A binder for this site on the DUF3263 domain-containing protein from Acidipropionibacterium faces a mixed chemical problem. The surface is largely helical and rich in arginine, with polar and hydrocarbon side chains in between, and any charge that the binder shields from water needs a new partner.

Target sequence: MMTDASQQHPDDDLASSDAALLEMEEDWQLGRITGDKEALIRDRLGISSPRYHQRLNELLDDPAAAAHSPALIGRLRRVRDQRRAARSADRLE

Starting minibinder, 77 residues: SVREFIEELKEVVEELKAQGVTKESYAESGNEDEFLDYVAEKFKSYSPEERKEVIEFFQKLPGVAQVLLEVFLKEEQ

Modelled complex:
């Protein structure tokens, strides 16, 4: 396979497996996937569901992930930030 | 199976430990909610005997694994 196209996509440090994970999560959140998410994670991505969900957490702070899936990552970060603010309030006292 | 669930969670815990993640840093990240929501949902799908087996396994593990134990104990309330 060809390739030295790295300069066309300066944020393409994102591994292809991570890109597939983000695309699947976006499809899931948009309601485009029906059925057993765990089985589909295994079939499409070759990983377990615990690893999928933990990897998604890790990608929230990855600039390449944000460049690849800006709507998804932006939405998930906003939810995270809201939960962090609520969590800090609960820890008061 | 519940044994596969335990092994898969153990693998995630080991990766987090290798990255230097502690119970405290994980709890403060805010990122943990996606993973822990999944874990809680899956745990609830198991029988009482299976849930006991999960708890007994994770009670032995130090560090960031205690985040999972807290989820399991909360669901048993």
């Amino acid at each position: 396979m060809m390739t030295d196209a790295s300069q066309q996509h300066p944020d393409d440090d994102l591994a292809s497996s991570d890109a597939a994970l983000l695309e699947m999560e976006e499809d899931w959140q948009l309601g485009r996937i029906t059925g057993d998410k765990e089985a589909l994670i295994r079939d499409r991505l070759g990983i377990s569901s615990p690893r999928y969900h933990q990897r998604l957490n890790e990608l929230l702070d990855d600039p390449a992930a944000a460049a690849h899936s800006p709507a998804l990552i932006g939405r998930l970060r906003r939810v995270r930030d809201q939960r962090r603010a609520a969590r800090s309030a609960d820890r008061l006292e | 199976s519940v044994r596969e669930f335990i092994e898969e969670l153990k693998e995630v815990v080991e990766e987090l430990k290798a990255q230097g993640v502690t119970k405290e840093s994980y709890a403060e990240s805010g990122n943990e909610d996606e993973f822990l929501d999944y874990v809680a949902e899956k745990f609830k799908s198991y029988s009482p005997e299976e849930r006991k087996e999960v708890i007994e396994f994770f009670q032995k593990l130090p560090g960031v694994a205690q985040v999972l134990l807290e989820v399991f104990l909360k669901e048993e309330q």

All structures and changes in binding described here are computed predictions, and none has been checked by measurement. Mutations are always in the binder. Each variant is built on and compared with the reference, the best design so far, which at first is the starting one.

## Variant 1: Glu8 and Ser25

The first variant has glutamine in place of Glu8 and glutamate in place of Ser25. In helix 1, Glu8 forms a salt bridge with target Arg42 and rests against Ser48 and Pro50; Ser25, in helix 2, has no stable contact.

Predicted binding is weaker. Gln8 keeps the packing but loses the bridge, a likely cost even though binder Asp37 gains one to target Arg87.

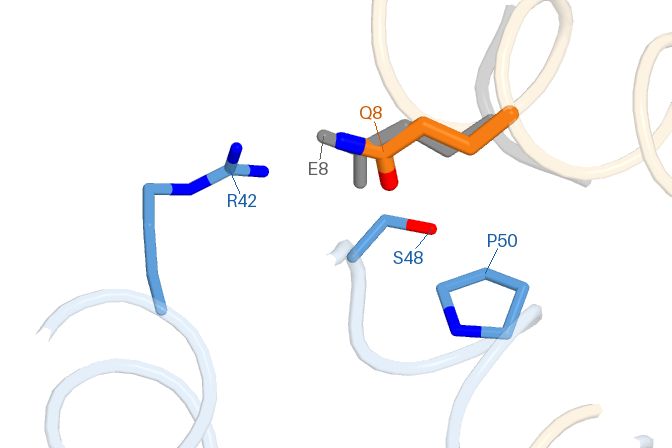
Glutamine (orange) in place of Glu8 (gray), with target Arg42, Ser48 and Pro50 (blue). The close-ups each come from a single predicted structure, whose polar contacts are dashed; only those that persist from model to model count as bonds in the text.

## Variant 2: Asn31 and Phe35

Tyrosine goes in place of both Asn31 and Phe35. Asn31, in the loop before helix 3, hydrogen-bonds to target Asn57, Asp61 and Arg80. Phe35, in that helix, lies against target Pro50, His53 and Gln54.

The pair is predicted to weaken binding. No reliable model of the complex emerges, so lost hydrogen bonds and crowding are only possible explanations.

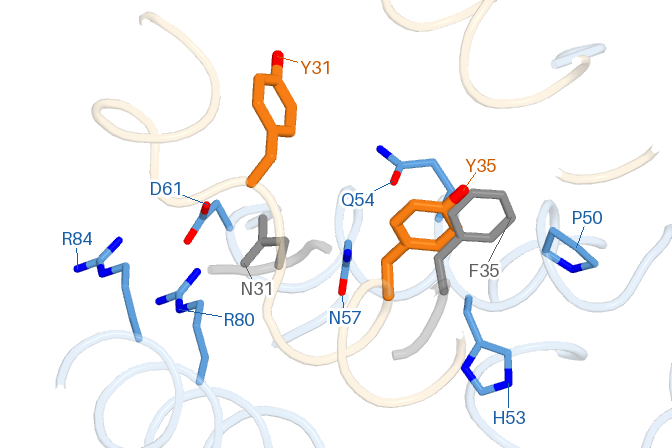
Tyrosines in place of Asn31 and Phe35, with target Pro50, His53, Gln54, Asp61 and Arg80.

## Variant 3: Tyr26 and Phe35

Here phenylalanine stands in place of Tyr26, which hydrogen-bonds from helix 2 to target Gln54, and valine in place of Phe35, the ring against target Pro50.

The predicted loss is large, and the binder's placement is uncertain. Short, branched valine may not reach the target, though the missing hydroxyl could also contribute.

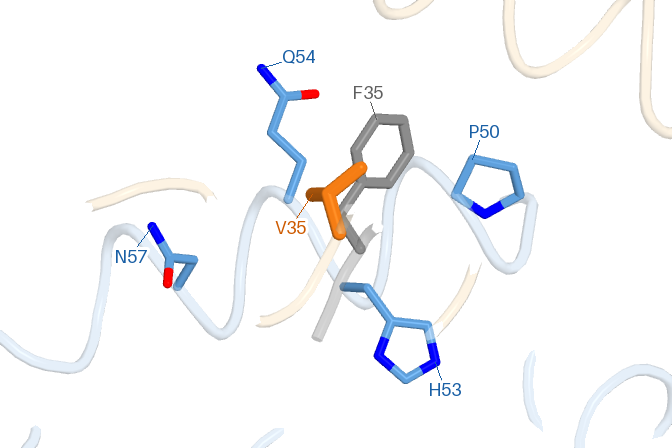
Valine in place of Phe35, with target Pro50, His53, Gln54 and Asn57.

## Variant 4: Phe35 and Asp37

Tyrosine in place of Phe35, beside target Pro50, now comes with glutamate in place of Asp37, a helix 3 residue paired with target Arg83.

The modelled interaction gets much weaker, leaving no trustworthy contacts to inspect. Both mutations are chemically conservative, which suggests that at least one position is sensitive to small changes in shape or polarity.

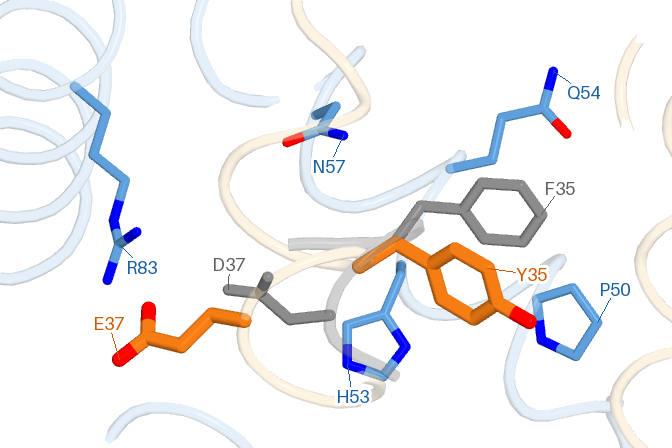
Tyrosine in place of Phe35 and glutamate in place of Asp37, with target Pro50, His53, Gln54 and Arg83.

## Variant 5: Glu15 and Gly30

This variant puts aspartate in place of both Glu15, which pairs with target Arg51 from helix 1, and Gly30, a loop residue that grazes target Arg84.

Predicted binding is essentially unchanged, so the reference stays. Asp15 keeps its salt bridge and Asp30 adds one to target Arg84. Ion pairs often contribute little, since both charges are already well solvated by water, and that may apply here.

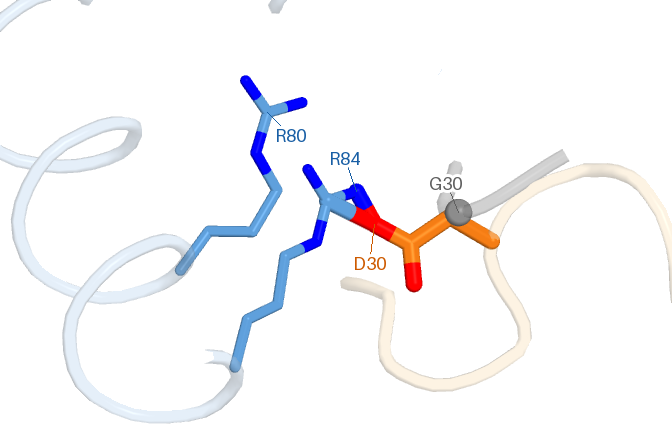
Aspartate in place of Gly30, with target Arg80 and Arg84 and the old binder overlaid on the new pose.

## Variant 6: Phe35 and Tyr38

Serine in place of Phe35 accompanies arginine in place of Tyr38. Both helix 3 rings touch target Pro50 and His53, and Tyr38 also reaches target Ser49.

Predicted binding is greatly reduced. The bound arrangement is unresolved, but polar side chains probably substitute poorly for the rings' nonpolar surface.

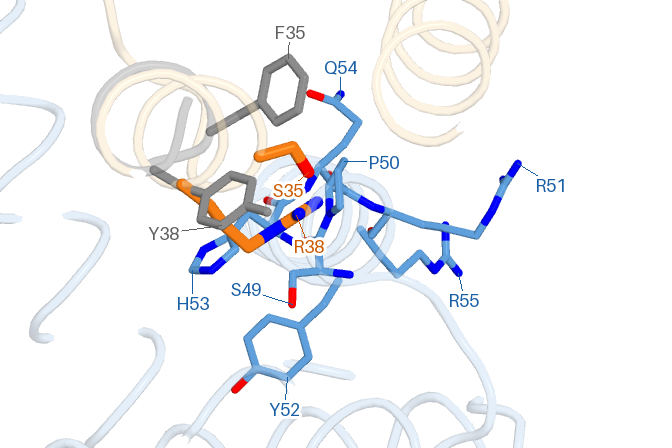
Serine in place of Phe35 and arginine in place of Tyr38, overlaid on the earlier pose, with target Ser49, Pro50, His53 and Gln54.

## Variant 7: Lys23 and Glu32

Next come tyrosine in place of Lys23, a helix 2 residue with no lasting target contact, and threonine in place of Glu32, which brushes target Asn57 from the loop.

The result is a predicted gain, and this variant becomes the reference. Tyr23 finds no partner, Thr32 only skims target Asn57 and Arg87, and binder Tyr26 loses its hydrogen bond. These contacts do not explain the gain.

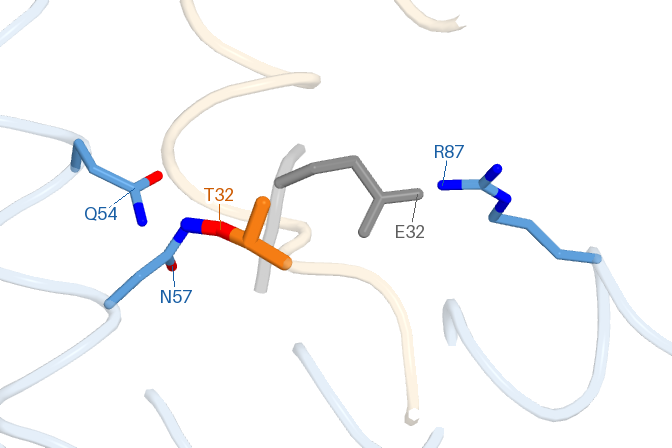
Threonine in place of Glu32, with target Gln54, Asn57 and Arg87.

## Variant 8: Asn31 and Phe35

Aspartate goes in place of Asn31, now only loosely touching target arginines, and leucine in place of Phe35, now against target Pro50 and Gln54.

Predicted binding holds about level, and neither mutation is kept. Asp31 grazes target Arg87, while Leu35 preserves the ring's contacts. Position 35 therefore seems to need hydrophobic bulk more than aromaticity.

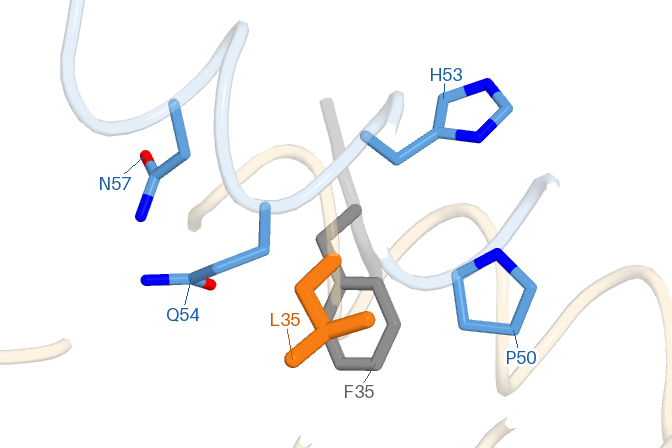
Leucine in place of Phe35, with target Pro50, His53, Gln54 and Asn57.

## Variant 9: Thr32 and Glu34

Glutamate returns in place of Thr32, which skims target Asn57 and Arg87, alongside aspartate in place of Glu34. At the start of helix 3, Glu34 leans on target Leu56 and shares a backbone hydrogen bond with target Asn57.

A large predicted loss follows, without a dependable structure. Shorter aspartate may hold its charge awkwardly near the leucine, but the reversal at position 32 could matter too.

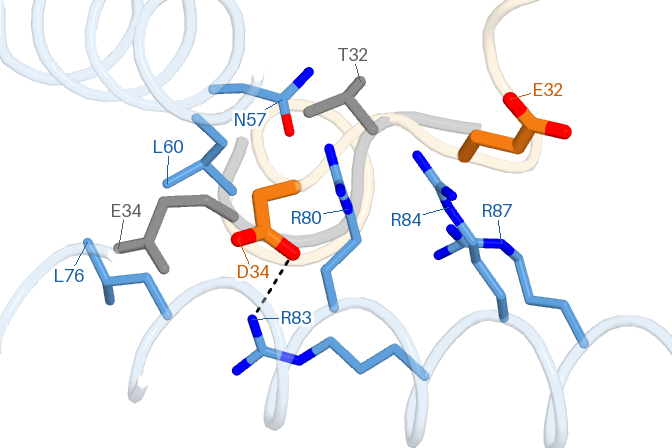
Glutamate in place of Thr32 and aspartate in place of Glu34, with target Asn57, Leu60, Leu76 and Arg87.

## Variant 10: Tyr26 and Leu36

The mutations are histidine in place of Tyr26, now just brushing target Gln54, and glutamine in place of Leu36, a helix 3 residue without a regular target partner.

Together they are predicted to weaken binding. Neither new residue engages the target, although binder Asn31 gains a hydrogen bond to target Arg84. The contacts leave the loss unexplained; the binder's own packing may suffer.

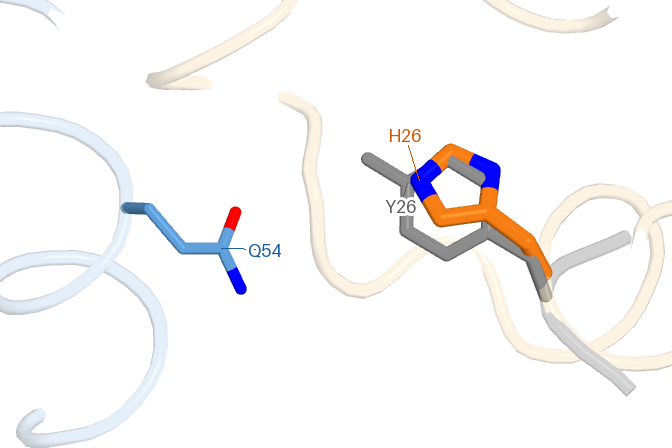
Histidine in place of Tyr26, with target Gln54.

## Variant 11: Phe5 and Glu34

This variant has tryptophan in place of Phe5, in helix 1 with no persistent target contact, and isoleucine in place of Glu34, beside target Leu56 and Asn57.

Predicted binding is stronger, and both mutations enter the reference. Ile34 keeps the backbone bond and nestles among target His53, Leu56, Asn57, Leu60 and Leu76. Trp5 grazes target Pro50, and binder Tyr26 and Asn31 regain hydrogen bonds. Hydrocarbon plausibly suits the leucine patch better than a carboxylate does, though the two mutations' effects cannot be separated.

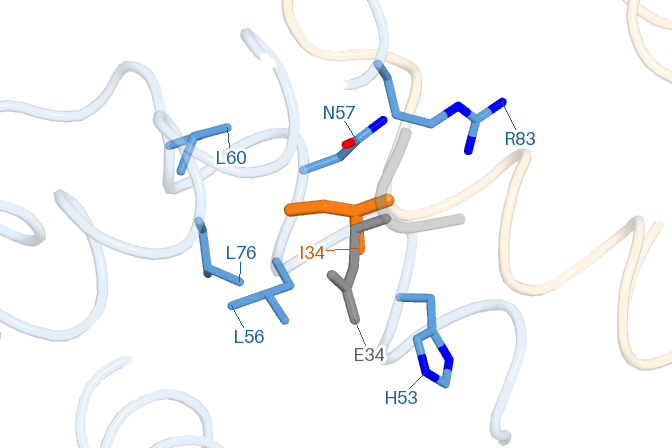
Isoleucine in place of Glu34, with target His53, Leu56, Asn57, Leu60 and Leu76.

## Variant 12: Ile34 and Lys42

Phenylalanine in place of Ile34, on the leucine patch, is combined with asparagine in place of Lys42, whose salt bridge links helix 3 to target Glu38.

Predicted binding is far weaker. Phe34 still meets target Leu60 and Leu76 but loses His53 and Leu56. Binder Asn42 has no partner, and Tyr26 drops its hydrogen bond. A poorer fit and the broken bridge may both contribute.

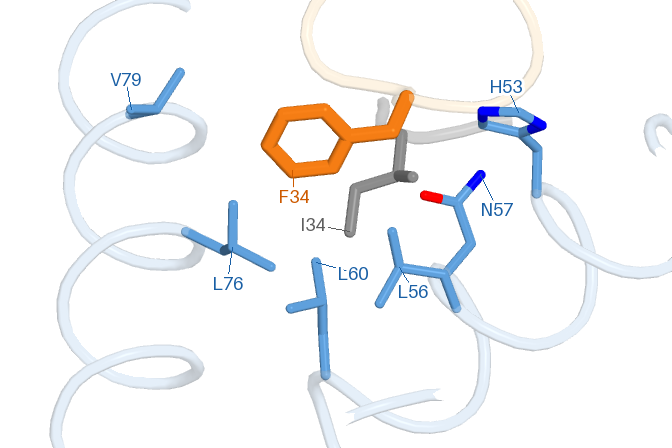
Phenylalanine in place of Ile34, with target His53, Leu56, Leu60 and Leu76.

## Variant 13: Lys17 and Gly30

Glutamate goes in place of Lys17, a helix 1 residue outside the interface, and isoleucine in place of Gly30, whose backbone now hydrogen-bonds to target Arg84.

The modelled interaction gets stronger, making this the new reference. Ile30 forms a backbone bond to target Arg87, binder Thr32 settles against target Arg83 and Arg84, and binder Asp33 bonds to target Asn57. Meanwhile, binder Tyr26 and Asn31 give up hydrogen bonds. Replacing flexible glycine may favor a better-fitting loop, although the charge reversal at position 17 could also help against so many arginines.

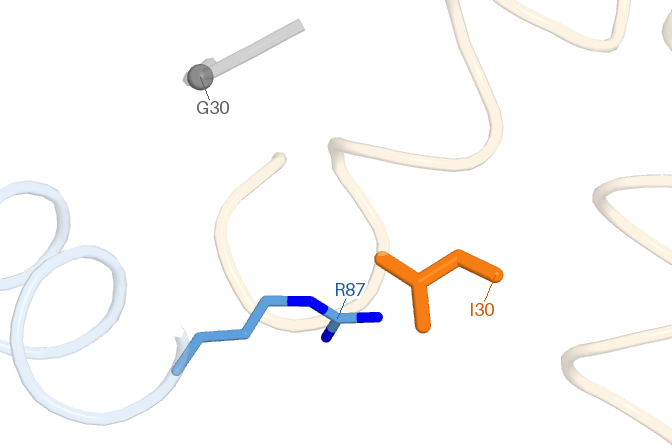
Isoleucine in place of Gly30, with target Arg87 and the old binder overlaid on the new pose.

## Variant 14: Trp5 and Gln19

Helix 1 receives leucine in place of both Trp5 and Gln19, which lightly touch target Pro50 and Glu58, respectively.

Predicted binding is reduced. Leu5 still grazes the proline, while Leu19 loses contact. Such marginal changes offer no clear explanation.

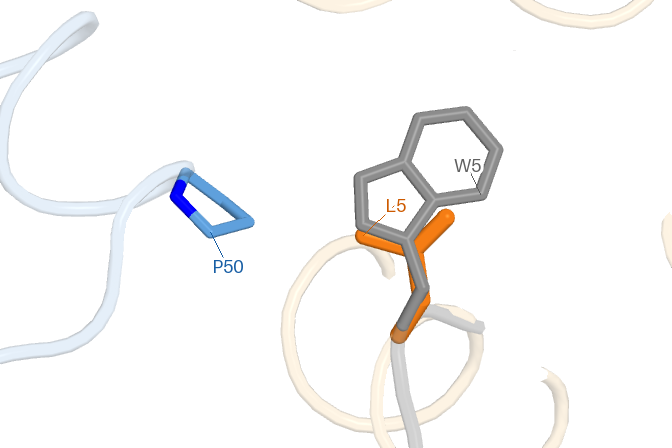
Leucine in place of Trp5, with target Pro50.

## Variant 15: Glu11 and Gln19

In the same helix, glutamine stands in place of Glu11, which pairs with target Arg51, and lysine in place of Gln19, near target Glu58.

There is no clear predicted change, and the reference stands. Gln11 loses the salt bridge, Lys19 makes one with target Glu58, and binder Leu16 meets target Gln54. These effects may cancel, or each may be small.

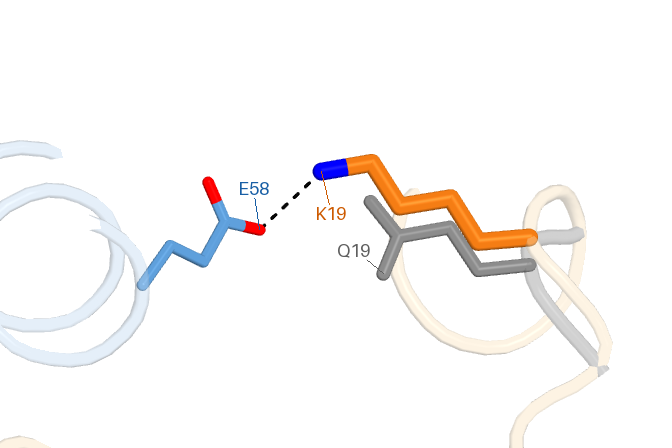
Lysine in place of Gln19, with target Glu58.

## Variant 16: Trp5 and Asp33

Methionine in place of Trp5, at the edge of target Pro50, comes with leucine in place of Asp33, a loop residue hydrogen-bonded to target Asn57.

The combination is predicted to weaken binding greatly. Met5 loses touch with the target. Leu33 lies against target Val79, Arg80 and Arg83, but the binder's Ile30 backbone bond and Thr32 packing disappear. The new nonpolar contacts may come at the expense of the loop's fit, and removing tryptophan may add to the cost.

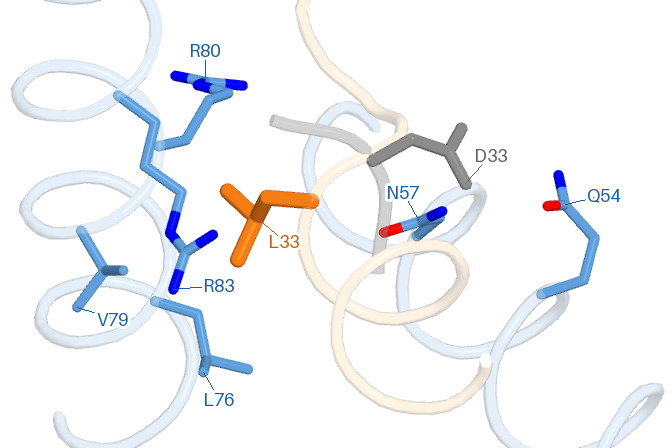
Leucine in place of Asp33, with target Asn57, Val79, Arg80 and Arg83.

## Variant 17: Glu15 and Tyr38

Here glycine is in place of Glu15, a partner of target Arg51, and glutamate in place of Tyr38, which covers target Ser49, Pro50 and His53.

This brings a predicted loss. The salt bridge goes, and the new glutamate reaches only target His53. Reduced packing is a likely factor, and glycine may also loosen helix 1.

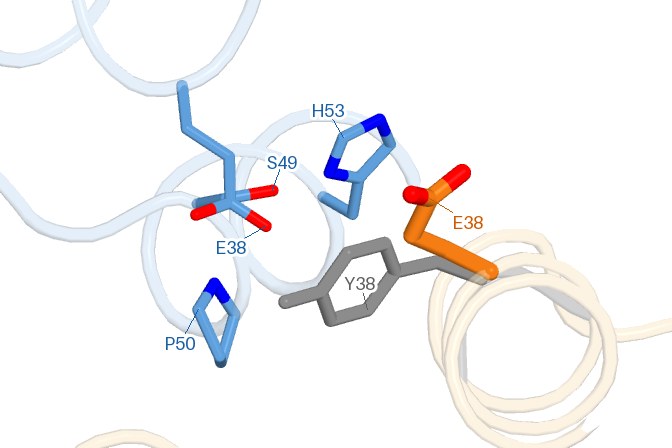
Glutamate in place of binder Tyr38, with target Glu38, Ser49, Pro50 and His53.

## Variant 18: Trp5 and Lys42

Phenylalanine returns in place of Trp5, near target Pro50, with tyrosine in place of Lys42, the salt-bridge partner of target Glu38.

Predicted binding falls sharply. Phe5 makes no stable contact, Tyr42 touches and hydrogen-bonds to target Glu38, and binder Tyr38 adds a bond to target Ser49. Neutral hydrogen bonds may not replace the ion pair, though tryptophan's removal is again inseparable from the other change.

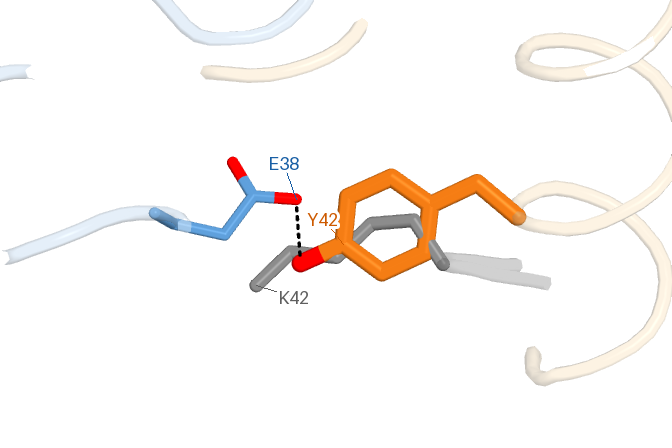
Tyrosine in place of Lys42, with target Glu38.

## What the predictions favor

The best design is variant 13, with far stronger predicted binding than the start. It carries forward Trp5, Glu17, Tyr23, Ile30, Thr32 and Ile34.

Final sequence: SVREWIEELKEVVEELEAQGVTYESYAESINTDIFLDYVAEKFKSYSPEERKEVIEFFQKLPGVAQVLLEVFLKEEQ

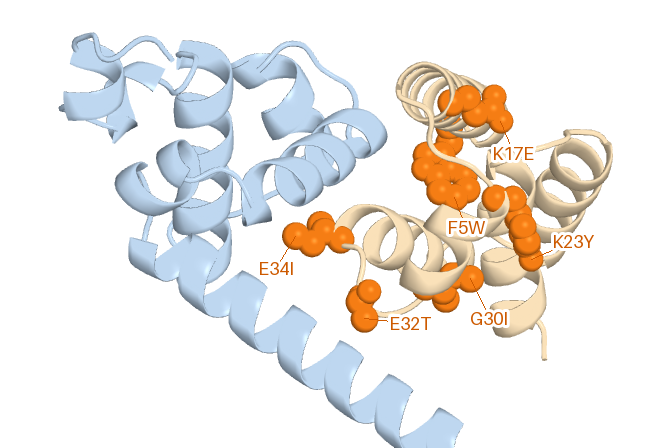
The final complex, with the target pale blue, the binder pale orange and the side chains that differ from the start as orange spheres.

In this confidently modelled interface, helix 3 supplies the nonpolar center. The predictions favor isoleucine at binder position 34 against the target's leucines, phenylalanine or leucine at 35 against target Pro50 and Gln54, and tyrosine at 38 over target Ser49, Pro50 and His53. Binder Leu9 and Val12 also cover the proline. Trp5 appears worth keeping despite its light contact, since every variant replacing it shows a predicted loss.

Around this center, the predictions favor complementary charges: binder Glu4 and Glu8 for target Arg42, binder Glu11 and Glu15 for target Arg51, binder Asp37 for target Arg83, and binder Lys42 for target Glu38. The preferred loop combines backbone hydrogen bonds at 30 and 31 with Thr32 packing and a polar Asp33.

The predictions argue against small or hydroxyl-bearing residues at 35, charges at 38, acids or phenylalanine at 34, leucine at 33 and neutral residues at 42, and an extra salt bridge is no guarantee of a predicted gain. Because the mutations come in pairs, each single-position preference remains an inference.